Scientist: Which surface does the binder cover on 5-hydroxyisourate hydrolase from *Callorhinchus milii*? Here are the two chains.

Target: MSIRRLQRVQDHFLTVKGKDSAACSMPTSPLTTHILNTAQGVPAASVAISISRLESQGWTEVAKGITNSDGRCPGLFTPQTFSAGTYKMQFETGDYWQSLQQSSVYPYVQIVFNISDVSQKYHIALLLSPFSYTTYRGS

Starting binder: GDDDADPSRYFFLEIPWRAYLDDGPGPVDLTSVFAVREPEDARDVLRVLLQVFPDARFRAWLRDAQGNLVAYYRQ

Colleague: It covers a helix near the target's N-terminus and a strand near its C-terminus, with a loop alongside. The helix offers nonpolar L6, V9, F13 and V16 among positive R5, R8 and K17. The strand offers backbone for pairing, plus Y133 and Y136. The loop brings V105 and Y106. All the structures and outcomes we discuss are computed, not measured, so whether any design really binds is unknown.

Scientist: Take A35D+L49F first. Binder A35 sits on a strand, pairing backbone to backbone with target F131 and packing against it. L49, on the binder's helix, only brushes target L6. What would you expect the pair to do to binding?

Colleague: Weaken it greatly, by prediction, so the start remains the current lead. The model finds no docking it trusts, so there are no new contacts to read. A likely factor is D35's charge beside nonpolar F131, though L49F came along too.

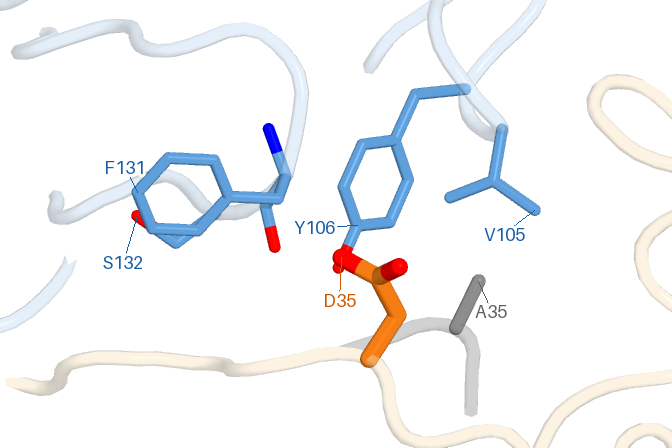
Close-up of A35D, with the old side chain gray, the new one orange and the target's V105, Y106, F131 and S132 blue. Each close-up shows one of several predicted models, with close polar atoms joined by dashes; the text follows the consensus of the predictions, so the two can differ.

Scientist: Next, F11Y+V28T, both on binder strands. F11 has no lasting contact with the target, while V28 packs on target Y136. Which is predicted to bind more tightly, this variant or the current lead?

Colleague: Neither; they are predicted to be equivalent, and the lead stays. Y11 still touches nothing steadily, and T28 keeps the contact with target Y136. Threonine is close to valine in size, which probably explains why so little changes.

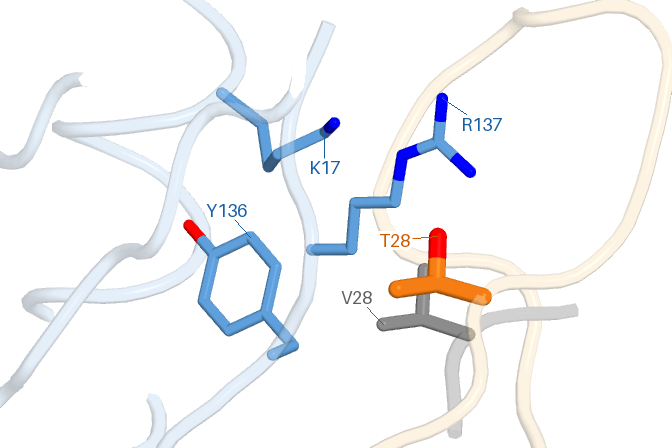
Close-up of V28T, with the target's K17, Y136 and R137.

Scientist: Now two binder loop positions, P7D+L21K. P7 rests on target V105 and L21 on target F13. Where does this variant stand relative to the current lead in predicted binding?

Colleague: Far behind it, so it isn't carried forward. The model again gives no dependable docking. Both mutations put a charge where a nonpolar residue met a nonpolar partner, which plausibly hurts, but nothing here separates one from the other.

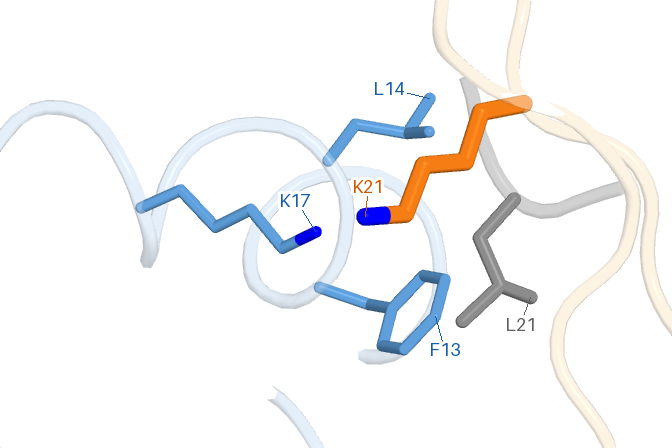
Close-up of L21K, with the target's F13, L14 and K17.

Scientist: What is your verdict on V28T+R43E? V28 packs on target Y136, and R43, on the binder's helix, has no steady target contact.

Colleague: A large help, by prediction, and this variant becomes the current lead. T28 still packs on target Y136 and E43 still touches nothing steadily, but the whole pose shifts. Binder W17 now packs on target F13 and V16, and F34 reaches V9, while V48 leaves I3 and F53 leaves Q10. V28T made no difference alongside F11Y, so R43E or the pairing may matter more. The direct contacts don't settle it.

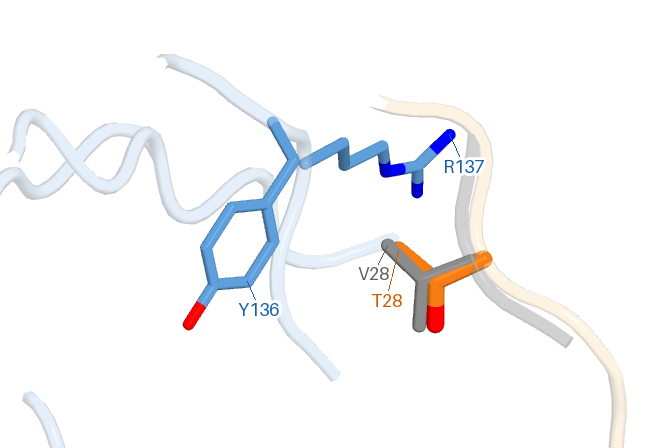
Close-up of V28T, with the old binder laid onto the new pose and the target's Y136 and R137.

Scientist: From that lead, try D3T+F53W. Binder D3 forms salt bridges with target R5 and R8, and F53 packs on target F13, V16 and K17. Is predicted binding better or worse?

Colleague: Much worse, the model says, so the lead holds. Neither T3 nor W53 keeps a steady target contact. D44 also loses its hydrogen bond to the backbone of target M1, and V33 loses Y106, though L21 gains V16 and A35 gains V105. One probable cost is that threonine has no charge to pair with the arginines; the share due to F53W is unknown.

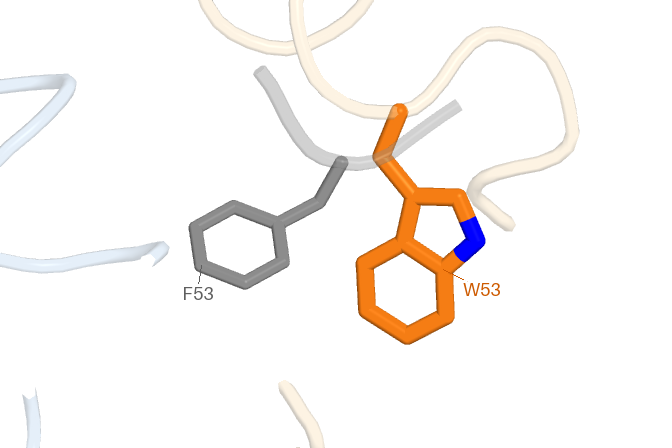
Close-up of F53W, with the old binder laid onto the new pose and no target residue near enough to be drawn.

Scientist: What is the predicted net effect of F11Y+T28V on the current lead? F11 still lacks a steady contact, and T28 packs on target Y136.

Colleague: A large predicted loss, so T28 stays. V28 keeps target Y136, so that contact doesn't explain the result. Elsewhere, W17 loses target V16, L21 loses Y136 and F34 loses H12, while P7 gains V105 and V52 gains Q10. The lost packing may be the cost, but we can't say which mutation causes it.

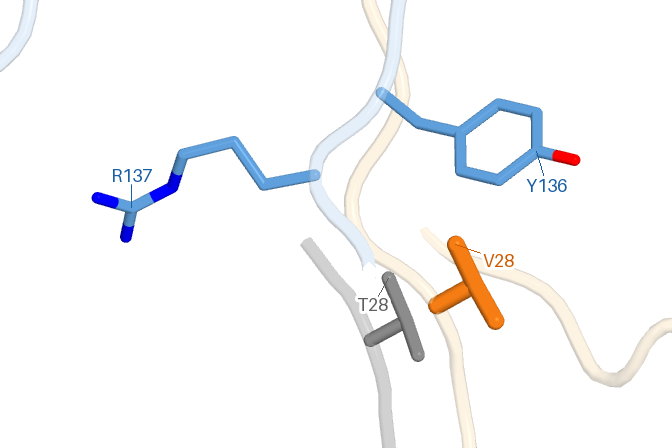
Close-up of T28V, with the target's Y136 and R137.

Scientist: What would you expect V48T+F53R to do to the strength of binding? V48, on the binder's helix, packs on target L6, V9 and Q10, and F53, in the loop after it, on F13, V16 and K17.

Colleague: Probably nothing, by prediction, and the lead is unchanged. T48 keeps V9 and Q10 but drops L6. R53 swaps its packing for a hydrogen bond to the backbone of target V16, while V52 loses its contacts with K17. The new polar bond may offset the lost nonpolar packing.

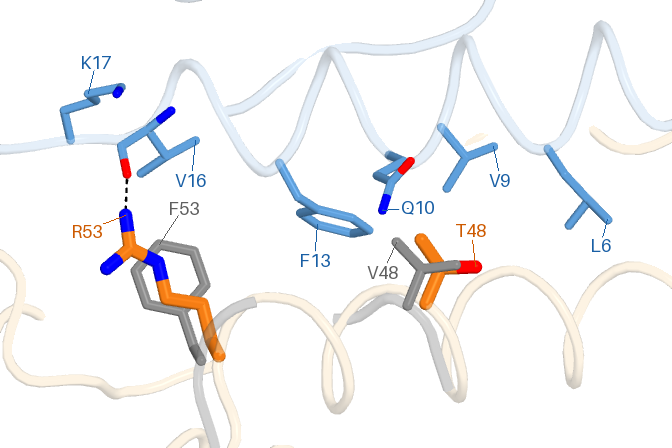
Close-up of V48T and F53R, with the target's L6, V9, Q10, F13, V16 and K17.

Scientist: Compare F12M+F53T with the current lead. Binder F12, on a strand, packs on target V105 and Y106; F53 packs as before. Which is predicted to bind more tightly?

Colleague: The current lead, by a wide predicted margin. M12 keeps only target Y106, and T53 has no steady contact. V52 again loses K17, while P7 gains V105 and A35 gains a backbone hydrogen bond to Y106. T53 is probably too small to replace the phenylalanine's packing, though F12M may share the blame.

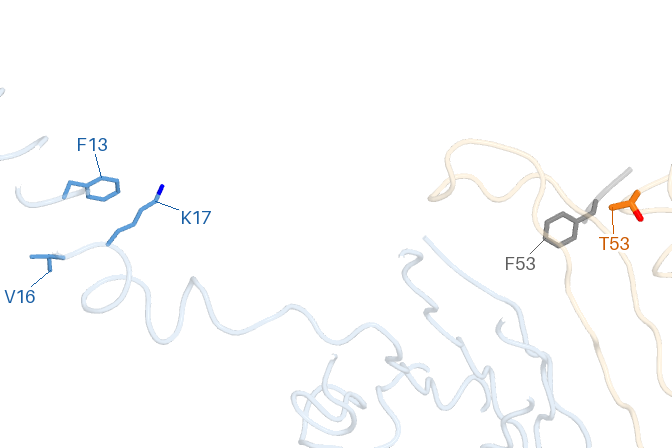
Close-up of F53T, with the target's F13, V16 and K17.

Scientist: Where would D22E+D23S stand in predicted binding? These binder loop residues make only light contact: D22 with target K17, D23 with K19 and S139.

Colleague: Far behind the current lead, so both aspartates remain. E22 packs on target L14, but S23 holds nothing steadily. D44 loses its contacts with M1, and V52 its backbone hydrogen bond to K17. Losing D23's negative charge near K19 may contribute, but the two mutations aren't separated.

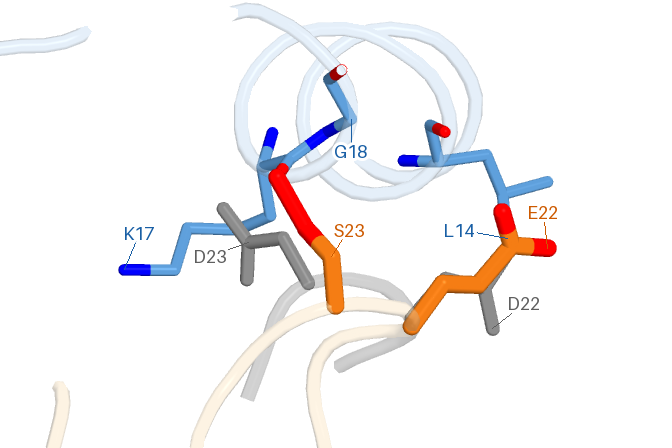
Close-up of D22E and D23S, with the old binder laid onto the new pose and the target's L14, K17 and G18.

Scientist: And F34K+L49F: help, hindrance or neither? Strand residue F34 packs on target V9, H12, F13 and S132, and helix residue L49 on F13.

Colleague: A severe hindrance, by prediction; the lead stands. K34 keeps V9 and S132 but loses H12 and F13, while F49 still packs on F13. Around them, D44 loses M1 and V45 loses F13, against gains by P7 on V105, S32 on F13 and V36 on M1. Lysine's charge probably suits this largely nonpolar patch poorly, although L49F isn't cleared.

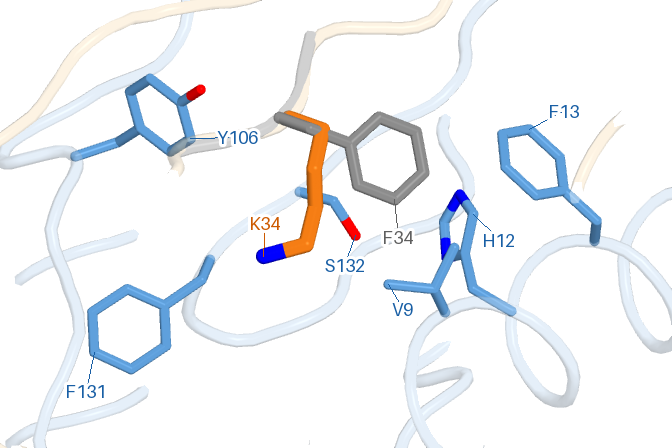
Close-up of F34K, with the target's V9, H12, F13, Y106, F131 and S132.

Scientist: Is D29N+R37E predicted to be better or worse than the current lead at binding the target? D29, on a binder strand, lightly touches target T135, Y136 and R137. R37, in a loop, packs on target R5 despite their like charges.

Colleague: About the same, by prediction, so neither mutation is kept. N29 retains the light contacts, and E37 packs on target R5 and forms a salt bridge with it. D22 also gains backbone pairing and packing with K17. The better charge match at R5 may be offset by losing D29's negative charge near R137.

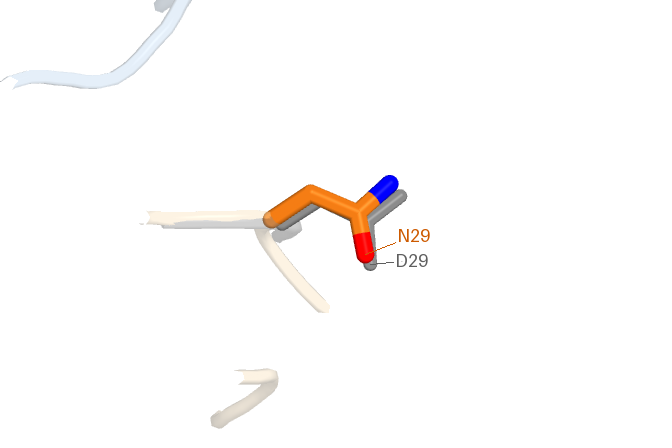
Close-up of D29N, with no target residue near enough to be drawn.

Scientist: What is the predicted net effect of L30P+S32T? Both sit on the binder's pairing strand: L30 packs on target T134 and Y136, and S32 hydrogen-bonds to T134.

Colleague: A large net loss in predicted binding, leaving the lead in place. No trustworthy docking emerges, so the new contacts can't be described. Proline lacks the backbone N–H that strands use for pairing, so L30P is a plausible culprit, but S32T isn't tested apart from it.

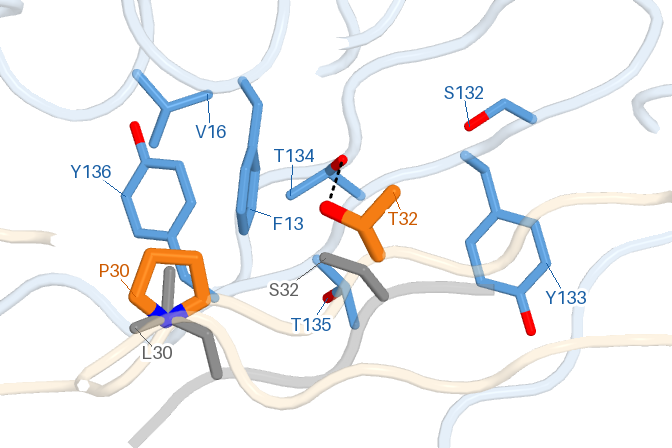
Close-up of L30P and S32T, with the target's F13, V16, S132, Y133, T134, T135 and Y136.

Scientist: On the same strand, what would you expect from V33M+F34M? V33 pairs through its backbone with target Y133 and packs on Y133 and Y106. F34 packs on V9, H12, F13 and S132.

Colleague: Stronger predicted binding, and this variant becomes the current lead. M33 keeps the pairing and the packing on target Y133 but gives up Y106. M34 keeps all four of its partners. Methionine is nonpolar and flexible, so it may settle well against this surface, though the contacts show no clear gain and the two mutations came together.

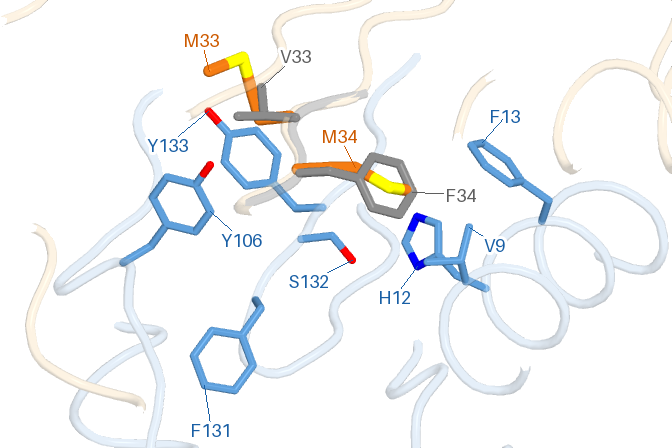
Close-up of V33M and F34M, with the target's V9, H12, F13, Y106, F131, S132 and Y133.

Scientist: With the methionines in place, compare W17E+L21D with the lead. Strand residue W17 packs on target F13 and V16, and loop residue L21 on Y136.

Colleague: The current lead is predicted to bind far more tightly. The variant has no docking the model trusts. Two acids replace two nonpolar side chains against mostly nonpolar partners, a likely mismatch, though their separate costs are unknown.

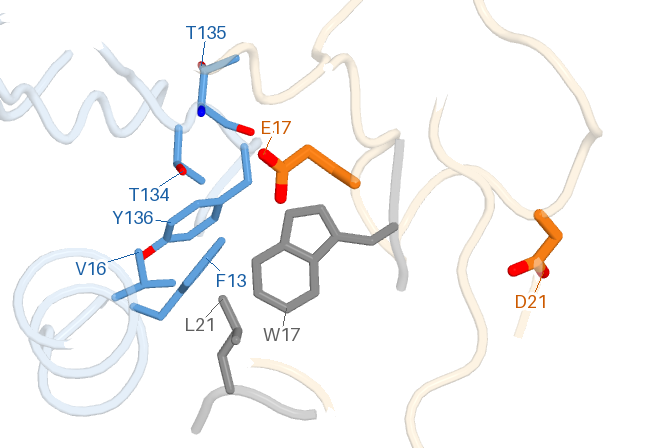
Close-up of W17E and L21D, with the variant laid onto the earlier design's pose and the target's F13, V16, T134, T135 and Y136.

Scientist: Where does T31R+V45A stand? T31 pairs through its backbone with target T135, and V45, on the binder's helix, packs on V9.

Colleague: Behind the current lead in predicted binding, so it is dropped. R31 keeps the backbone pairing, but A45 has no steady contact. The pose shifts too: W17 leaves target F13 and V16, and M34 leaves H12. Alanine is probably too small to replace valine's packing on V9, but R31 could also be involved.

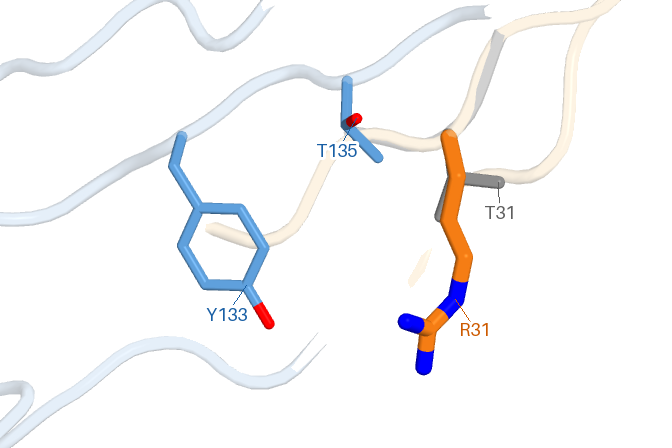
Close-up of T31R, with the target's Y133 and T135.

Scientist: Your verdict on D22N+V52I? Loop residue D22 hydrogen-bonds to target S21. Helix residue V52 packs on F13, L14 and K17, and its backbone hydrogen-bonds to K17.

Colleague: A hindrance, by prediction; the lead is kept. N22 has no steady contact, and I52 moves to target L6, Q7 and Q10 as the pose shifts. L21 trades Y136 for F13, L30 gains F13 and V45 gains S2, but W17 loses both F13 and V16. Isoleucine's extra bulk may disturb the fit, though losing D22's charge could matter as well.

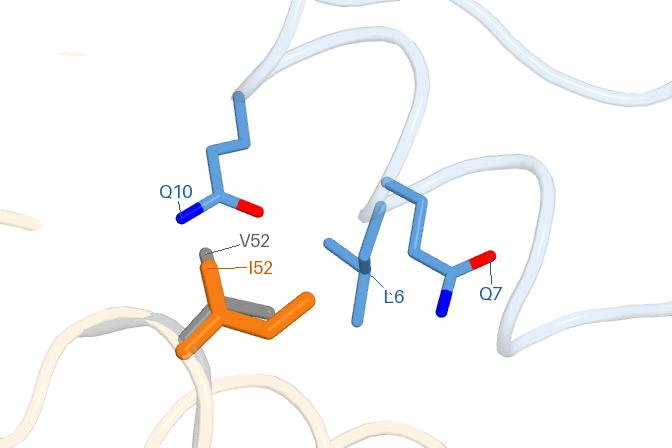
Close-up of V52I, with the old binder laid onto the new pose and the target's L6, Q7 and Q10.

Scientist: Which design is predicted to be best overall?

Colleague: The one carrying V28T+R43E+V33M+F34M. Its predicted binding is far stronger than the start's, in a confidently modelled pose.

Final binder: GDDDADPSRYFFLEIPWRAYLDDGPGPTDLTSMMAVREPEDAEDVLRVLLQVFPDARFRAWLRDAQGNLVAYYRQ

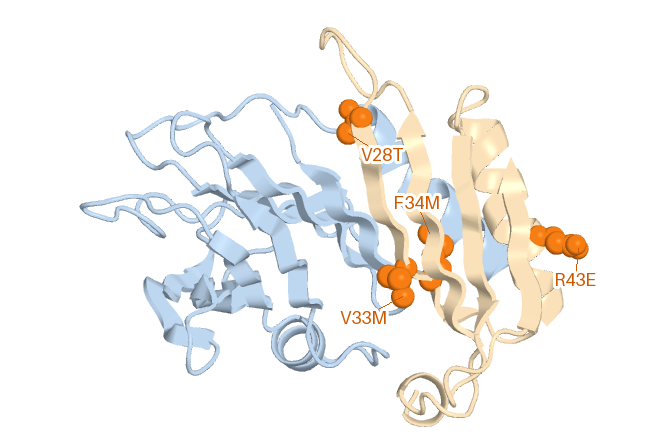
The whole final complex, with the target pale blue, the binder pale orange and the side chains that differ from the start as orange spheres.

Scientist: So what does this target want from a binder?

Colleague: The predictions favor three things. First, nonpolar side chains against the target's helix: W17, M34, V45, V48, L49, V52 and F53 gather around V9, F13 and V16. Charge at 17 or 34 goes with large predicted losses, and so does charge at 21, whose leucine meets Y136. Position 53 is less strict: arginine passes alongside V48T, while tryptophan and threonine sit in variants predicted to be much weaker.

Second, a binder strand that pairs cleanly with the target's strand. T31, M33 and A35 pair by backbone with T135, Y133 and F131, flanked by L30 and T28 on Y136. Avoid proline at 30 and a charge at 35.

Third, acids near the target's N-terminus and positive residues. D41 and D44 hydrogen-bond to M1's backbone, and D22 to S21; variants altering D3, D22 or D23 all fall behind in the predictions. Yet R37E, which adds a salt bridge to R5, brings no overall predicted gain alongside D29N.

Most of these mutations were tried in pairs, so treat each single-position lesson as a strong hint, not a proof.